The target was a helix-turn-helix domain-containing protein from Bacteroidota, and the sequence used may be one domain of it. Helix-turn-helix domains are best known for binding DNA. The binder was a nanobody of 122 residues, and both chains are numbered sequentially from their first residue.

Target sequence: MHLRIKEVIKLYGTSQKEVSKKTGISEQMISYYNSGDKQPPLSKLRLIAETIGCEMTELFSVGDKYSHFYDDKTGEWLGIRKK

Starting nanobody sequence: QVQLVESGGGLVQAGASLRLSCAASGSIASAPVKAMGWYRQAPGKQRELVAAISSRYGITNYADSVKGRFTISRDRAKNMVYLQMNSLKPEDTAVYYCNFLVVRYGPLEKSWGQGTQVTVSS

Backbone model:
Amino acid sequence: MHLRIKEVIKLYGTSQKEVSKKTGISEQMISYYNSGDKQPPLSKLRLIAETIGCEMTELFSVGDKYSHFYDDKTGEWLGIRKK
Amino acid sequence: QVQLVESGGGLVQAGASLRLSCAASGSIASAPVKAMGWYRQAPGKQRELVAAISSRYGITNYADSVKGRFTISRDRAKNMVYLQMNSLKPEDTAVYYCNFLVVRYGPLEKSWGQGTQVTVSS
Repeated sequence: MHLRIKEVIKLYGTSQKEVSKKTGISEQMISYYNSGDKQPPLSKLRLIAETIGCEMTELFSVGDKYSHFYDDKTGEWLGIRKK
Repeated sequence: QVQLVESGGGLVQAGASLRLSCAASGSIASAPVKAMGWYRQAPGKQRELVAAISSRYGITNYADSVKGRFTISRDRAKNMVYLQMNSLKPEDTAVYYCNFLVVRYGPLEKSWGQGTQVTVSS
């Protein structure tokens, strides 16, 4: 399993360089976390999410059969739903 | 139909300032917005991020080339995003696009404006 950090970075309008600077996590390590070559501690994953401005749960890749689901009124993350 | 409209572009001399605005209308105006941003595209180049701001927490991000000169801000009540551009340089010449990350039918979707031209003469 791998994460979708790079996708969320693009969605929220930031860069891997900026996330690296603000978190203290190297760009190479962020790439390893994203590809699944290395697994982040939850504390580092939370820090990445806080830096981007998203929920930590939005960083999980959910595959082709599922999607992240949000409240149409509030924008709050609700979960993962089968497509 | 255009749901994001940029304004405030124009022709200015190097060192001048401009303020860009972006207003949402239609279904985007009532949709929850997770983030807002400004991108730009110069002739012959790919579109690049200029600045972005997360809606809920107000986390800002800037391209290195504009840090200290440009400021992004938002008006959450009006669903507007602004870009204050100071100390403009000829290399800032581009079409500037606003972008909203919105909730559309459950998932997130990026929505783009038509763009506004900024031209900085030396």

The site combined helical residues of the target, notably Lys10, Leu11, Tyr12, Lys17, Glu18, Lys21 and Lys22, with loop residues Gly13, Thr14 and Gly53, the strand residue Tyr70, and the adjoining loop from Asp71 to Gly75. In the starting model, CDR1 of the nanobody lay against Tyr12, Tyr70 and the Asp72–Gly75 loop, CDR2 lay near Gly13, Thr14, Lys22 and Gly53, and CDR3 reached Lys10, Leu11, Tyr12, Tyr70 and Asp72. Everything below, structures and outcomes alike, was computed by a model; nothing was measured in a laboratory.

Each variant carried one mutation and was compared with the baseline, meaning the best design up to that point.

### Variant 1: Lys110Val

Lys110 sits in CDR3 of the nanobody. Its side chain hydrogen-bonded to the backbone of target Lys10 and rested against target Leu11. Lys110Val replaced this long, charged side chain with a short, nonpolar one. The mutation was predicted to destabilize the complex severely, and the baseline stayed as it was. The model gave no reliable placement for the variant, so its new contacts cannot be described. Valine cannot form a side-chain hydrogen bond, which probably contributed.

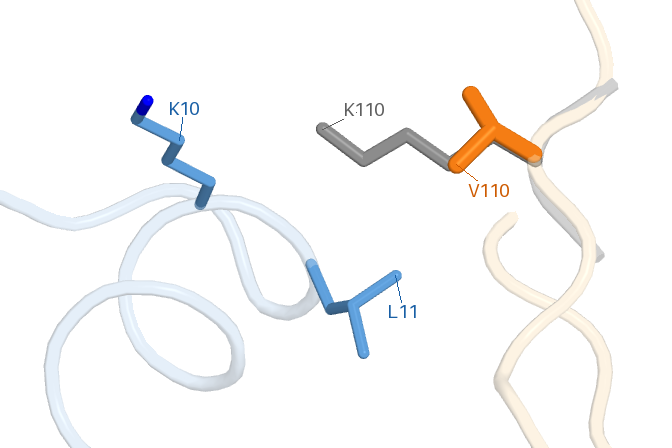
Lys110Val laid onto the baseline pose, with the old side chain in gray, the new one in orange, and target Lys10 and Leu11 in blue. These views use one predicted model apiece and draw its polar contacts as dashes; the text follows the consensus of the predictions, so the two can differ.

### Variant 2: Ser54Thr

Ser54, in CDR2, touched target Gly53. Ser54Thr kept the hydroxyl and added a methyl group. It was predicted to be beneficial, and became the new baseline. Thr54 only grazed target Tyr12, Ile52 and Gly53, while the nanobody's Tyr57 lost its contact with Gly53. These contacts do not explain the gain.

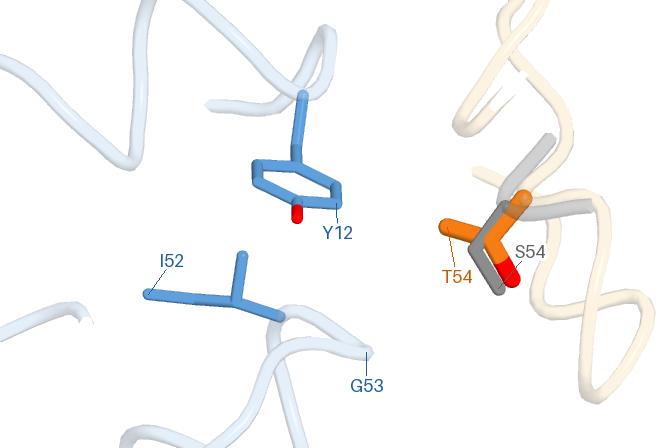
Ser54Thr beside target Tyr12, Ile52 and Gly53.

### Variant 3: Val103Pro

Val103, in CDR3, lay against target Tyr70 and Asp72. Val103Pro exchanged it for another nonpolar residue, but one whose ring restricts the backbone. The variant was predicted to impair binding greatly, and was not carried forward. No trustworthy interface was modelled for it. Proline's rigidity may have been poorly suited to this part of the loop.

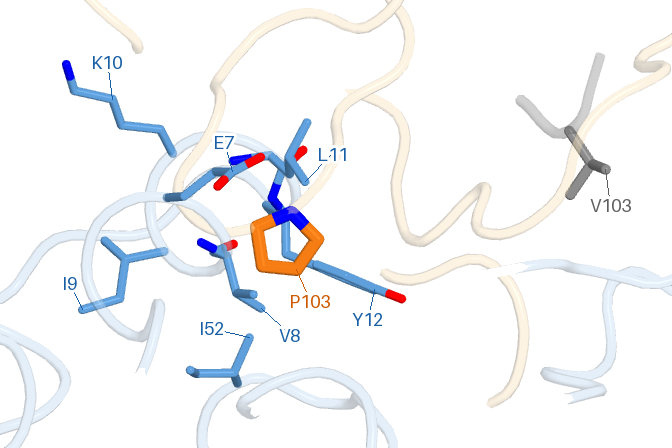
Val103Pro laid onto the baseline pose, with target residues Glu7 to Tyr12 and Ile52.

### Variant 4: Leu108Val

Leu108, also in CDR3, packed against the aromatic side chain of target Tyr70. Leu108Val kept the nonpolar character but shortened the side chain. A large loss was predicted: the mutation was strongly deleterious, and the baseline was retained. The variant's position on the target could not be modelled with confidence. The smaller side chain may have filled the space beside Tyr70 less well.

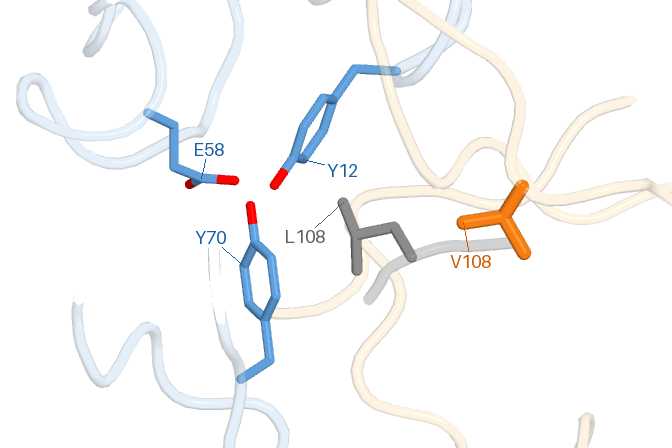
Leu108Val laid onto the baseline pose, with target Tyr12, Glu58 and Tyr70.

### Variant 5: Lys34Tyr

Lys34, in CDR1, contacted target Tyr12 and Tyr70, and its side chain hydrogen-bonded to the backbone of target Gly75. Lys34Tyr introduced a bulky aromatic ring and removed the positive charge. The complex was predicted to be strongly destabilized, leaving the baseline in place. Since the modelled arrangement was unreliable, no replacement contacts can be named. The rigid ring was probably a poor substitute for lysine's flexible, charged chain.

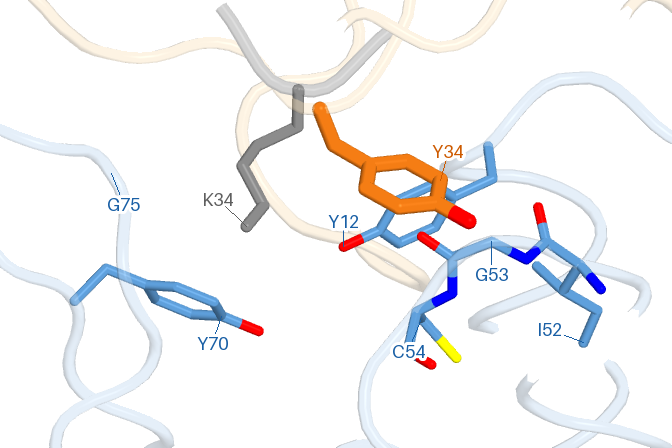
Lys34Tyr laid onto the baseline pose, with target Tyr12, Ile52, Gly53, Cys54, Tyr70 and Gly75.

### Variant 6: Pro32Ile

Pro32, in CDR1, nestled against the target loop formed by Asp72, Lys73, Thr74 and Gly75. Pro32Ile retained a nonpolar side chain but gave up the proline ring. It was predicted to be highly deleterious and was set aside. The model did not settle on a dependable pose. Greater backbone freedom without the ring is one possible cause.

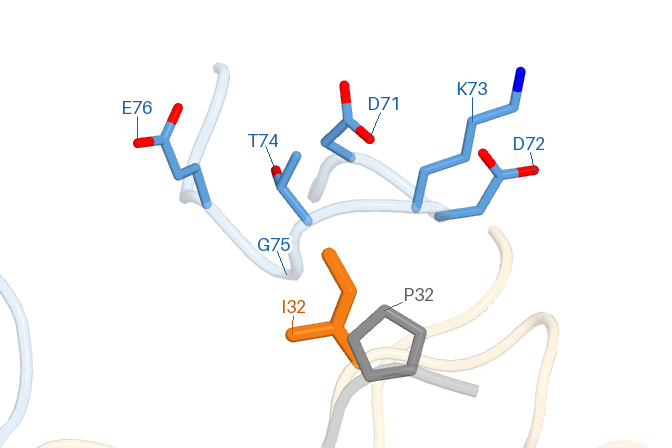
Pro32Ile laid onto the baseline pose, with target residues Asp71 to Glu76.

### Variant 7: Val103Asn

This mutation returned to Val103, which still lay against target Tyr70 and Asp72. Val103Asn put a polar amide in place of the nonpolar side chain. Binding was predicted to be impaired by a wide margin, so the baseline did not change. Here too, the computed placement was too uncertain to yield contacts. Asparagine is less suited than valine to nonpolar packing against Tyr70.

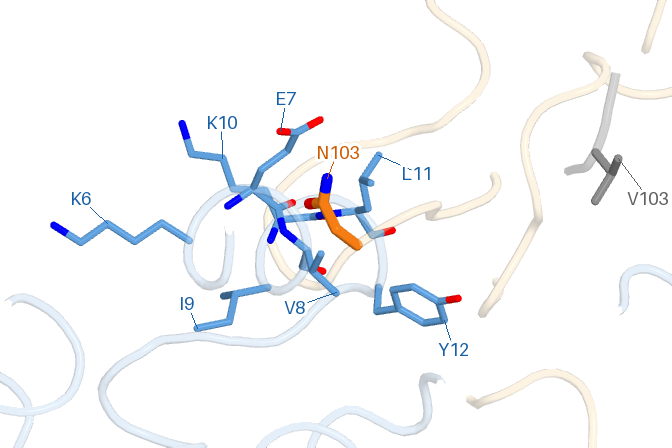
Val103Asn laid onto the baseline pose, with target residues Lys6 to Tyr12.

### Variant 8: Val103Leu

With Val103Leu, the same contacts with target Tyr70 and Asp72 were offered a larger side chain that was still nonpolar. The prediction was again of a much destabilized complex, and Val103 was kept. No interface could be assigned with confidence. As polarity was preserved, leucine's extra size or different shape is the likelier problem.

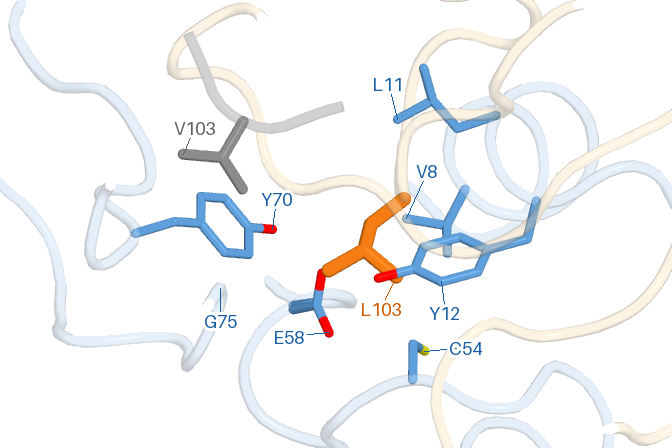
Val103Leu laid onto the baseline pose, with target Val8, Leu11, Tyr12, Cys54, Glu58, Tyr70 and Gly75.

### Variant 9: Gly106Leu

Gly106, in CDR3, shared a backbone-to-backbone hydrogen bond with target Tyr70. Gly106Leu added a sizeable nonpolar side chain where there had been none. The mutation was predicted to be severely deleterious, and the baseline stood. The variant had no credible modelled pose. Leucine's bulk may have hindered the close backbone approach.

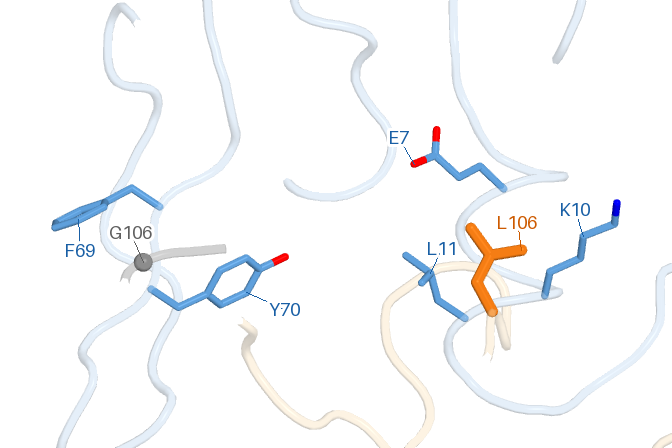
Gly106Leu laid onto the baseline pose, with target Glu7, Lys10, Leu11, Phe69 and Tyr70.

### Variant 10: Lys110Phe

Lys110 still hydrogen-bonded through its side chain to the backbone of target Lys10 and packed on target Leu11. Lys110Phe offered a large aromatic surface instead. It was predicted to impair binding drastically and was not adopted. How the variant might sit on the target remained unresolved. Phenylalanine could in principle pack on Leu11, but its side chain cannot supply the hydrogen bond.

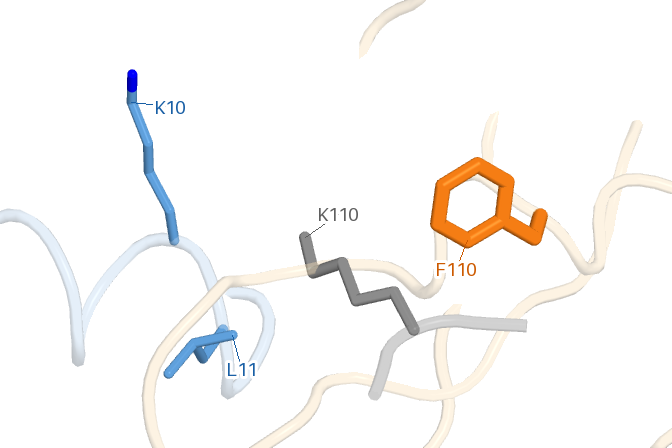
Lys110Phe laid onto the baseline pose, with target Lys10 and Leu11.

### Variant 11: Pro32Thr

Pro32 continued to cover target residues Asp72 to Gly75. Pro32Thr substituted a small polar side chain without a ring. The complex was predicted to be far less stable, and proline remained in the baseline. The modelled pose could not be trusted. Losing the ring's rigidity is again a plausible cause.

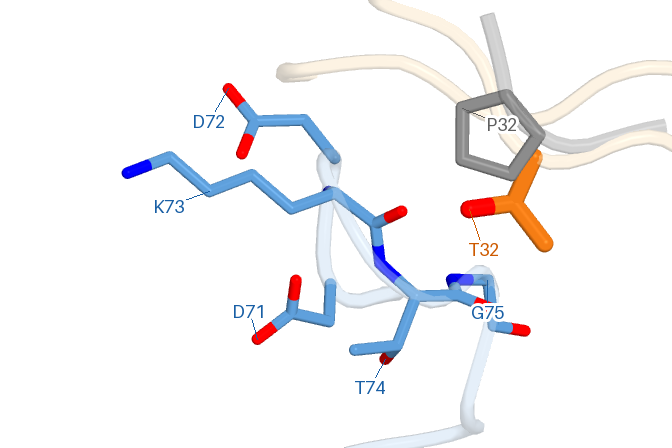
Pro32Thr laid onto the baseline pose, with target residues Asp71 to Gly75.

### Variant 12: Tyr105Gly

Tyr105, in CDR3, made only marginal contact with target Asp72 and Arg81. Tyr105Gly removed the entire side chain. The variant was predicted to improve binding, and it replaced the baseline. The backbone of Gly105 now hydrogen-bonded to target Asp72. Glycine's small size and flexibility may have allowed this closer approach.

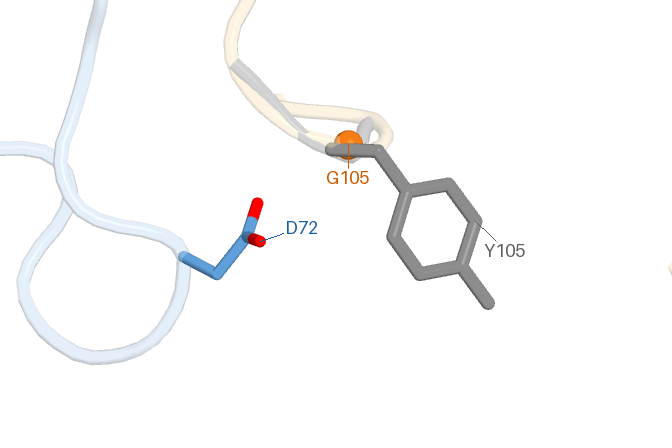
Tyr105Gly beside target Asp72.

### Variant 13: Leu108Phe

Leu108 was still packed on target Tyr70. Leu108Phe provided a larger, aromatic side chain, which might have been expected to suit another aromatic residue. It was predicted to destabilize the complex profoundly, and the baseline held. No convincing set of contacts emerged from the model. The ring may have been too bulky for the space leucine occupied.

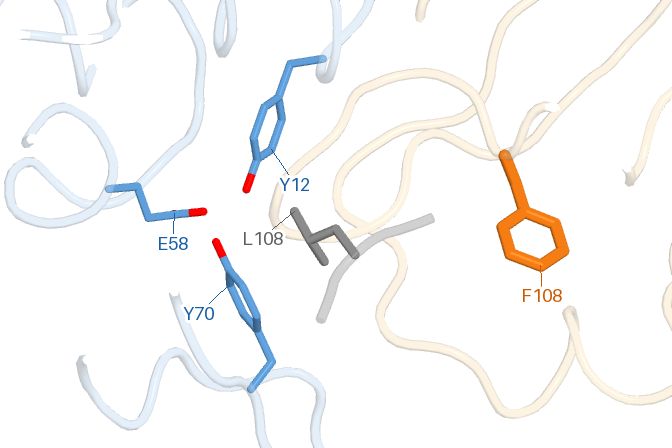
Leu108Phe laid onto the baseline pose, with target Tyr12, Glu58 and Tyr70.

### Variant 14: Lys110Leu

Lys110 kept its side-chain hydrogen bond to the backbone of target Lys10 and its packing on target Leu11. Lys110Leu preserved a fairly long nonpolar side chain but not the charged, hydrogen-bonding end. The mutation was predicted to be strongly deleterious and was dropped. This time contacts were modelled: Leu110 still packed on Leu11, but the bond to Lys10 was gone. That points to the hydrogen bond as important, since packing alone did not suffice.

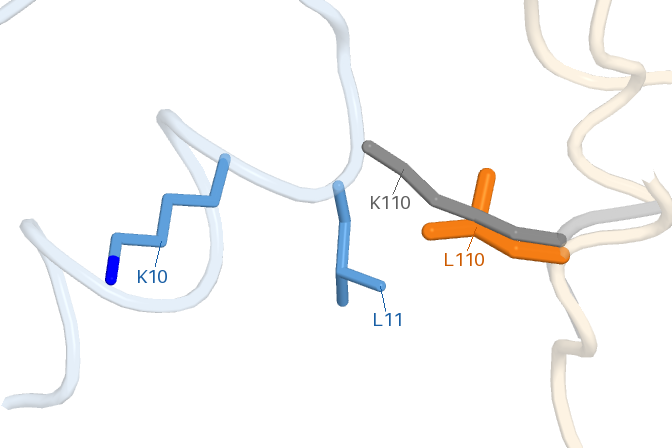
Lys110Leu beside target Lys10 and Leu11.

### Variant 15: Ala35Val

Ala35, in CDR1, lay against target Tyr12. Ala35Val enlarged this small nonpolar side chain. The mutation was predicted to stabilize the complex, and was carried forward as the baseline. Val35 still packed on Tyr12, although neighbouring Lys34 no longer did. The larger nonpolar surface may have suited the tyrosine ring better.

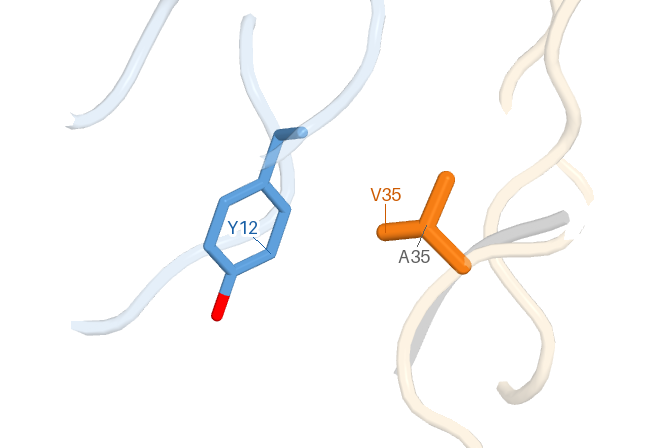
Ala35Val beside target Tyr12.

### Variant 16: Lys34Ile

Lys34 now packed on target Tyr70 and retained its side-chain hydrogen bond to the backbone of target Gly75. Lys34Ile brought in a branched, nonpolar side chain. A heavy loss of binding was predicted, and lysine was kept. The variant lacked a pose firm enough to interpret. Isoleucine has neither the charge nor the hydrogen-bonding capacity of lysine.

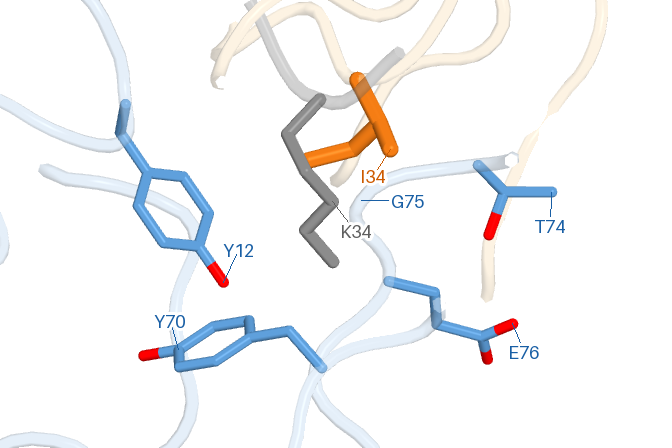
Lys34Ile beside target Tyr12, Tyr70, Thr74, Gly75 and Glu76.

### Variant 17: Leu108Ile

Leu108 remained against target Tyr70. Leu108Ile changed the branching of the side chain while keeping its size and nonpolar character. Even so, the variant was predicted to be greatly destabilizing, and the baseline was unchanged. Its modelled location was not dependable. With size and polarity matched, side-chain shape is the most likely difference.

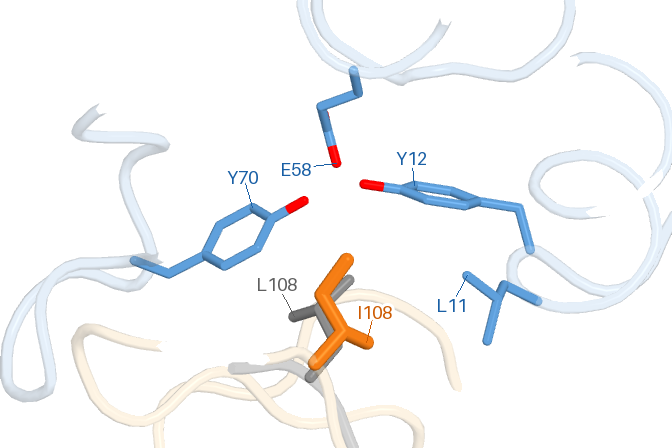
Leu108Ile laid onto the baseline pose, with target Leu11, Tyr12, Glu58 and Tyr70.

### Variant 18: Val103Asp

Val103 still contacted target Tyr70 and Asp72. Val103Asp placed a negative charge there. It was predicted to be extremely deleterious and was rejected. The model offered no secure interface. Repulsion from the like-charged Asp72 may have added to the loss of nonpolar packing.

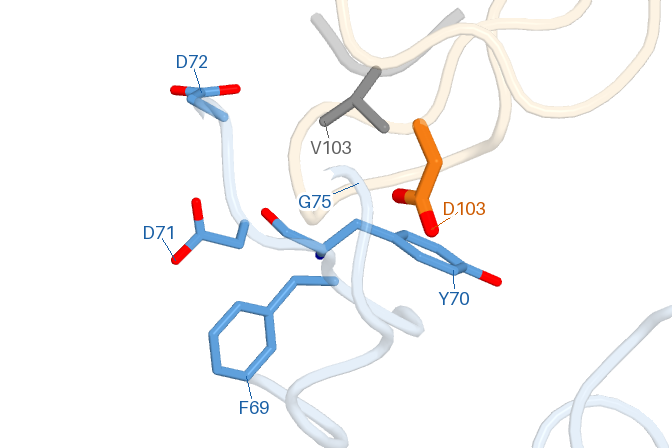
Val103Asp laid onto the baseline pose, with target Phe69, Tyr70, Asp71, Asp72 and Gly75.

### Variant 19: Arg104Lys

Arg104, in CDR3, skimmed target Asp72. Arg104Lys swapped one positively charged side chain for another. The effect was predicted to be essentially neutral, and arginine stayed in the baseline. Lys104 had the same slight contact with Asp72. Elsewhere, the nanobody's Asp64 lost a salt bridge with target Lys21, and Val103 lost its contact with Asp72. The conserved charge fits the small overall change.

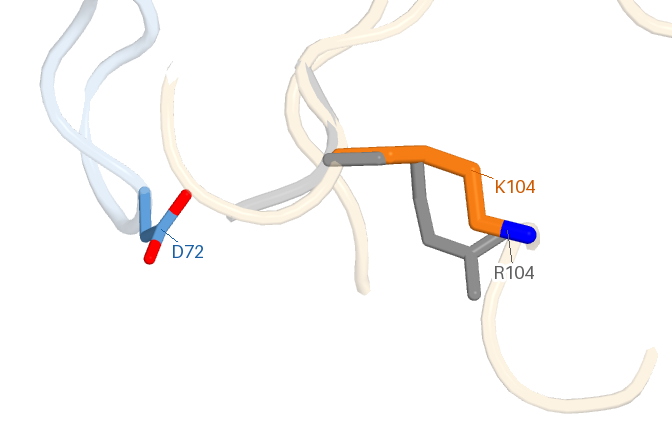
Arg104Lys beside target Asp72.

### Final design

The best design was the baseline reached with Ala35Val, which also carried Ser54Thr and Tyr105Gly. It was predicted to bind far better than the starting nanobody, with a confidently modelled interface.

Final nanobody sequence: QVQLVESGGGLVQAGASLRLSCAASGSIASAPVKVMGWYRQAPGKQRELVAAITSRYGITNYADSVKGRFTISRDRAKNMVYLQMNSLKPEDTAVYYCNFLVVRGGPLEKSWGQGTQVTVSS

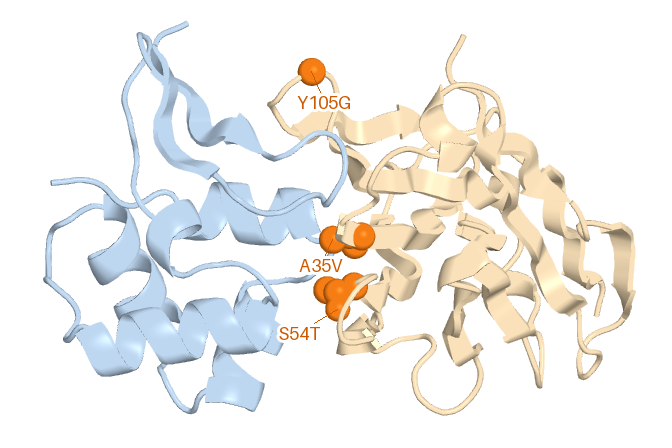
The whole final complex, with the target in pale blue, the nanobody in pale orange, and the mutated side chains as orange spheres.

### What this target wants from a binder

The predictions favor keeping a nonpolar CDR3 surface against target Tyr70, with leucine at 108 and valine at 103. Neither position tolerated any replacement tried, even a nonpolar one, so shape appears to matter as well as polarity. Position 110 favors lysine, which can both pack on Leu11 and hydrogen-bond to the backbone of Lys10; nonpolar substitutes should be avoided. Position 34 likewise favors lysine, reaching Tyr70 and the backbone of Gly75.

Proline at 32 is favored against the Asp72–Gly75 loop. Glycine is favored at 106, where the backbone meets Tyr70, and at 105, where it meets Asp72. A modestly larger nonpolar side chain at 35 suits Tyr12, and threonine at 54 is preferred to serine, though the contacts do not show why. At 104, arginine and lysine appear interchangeable.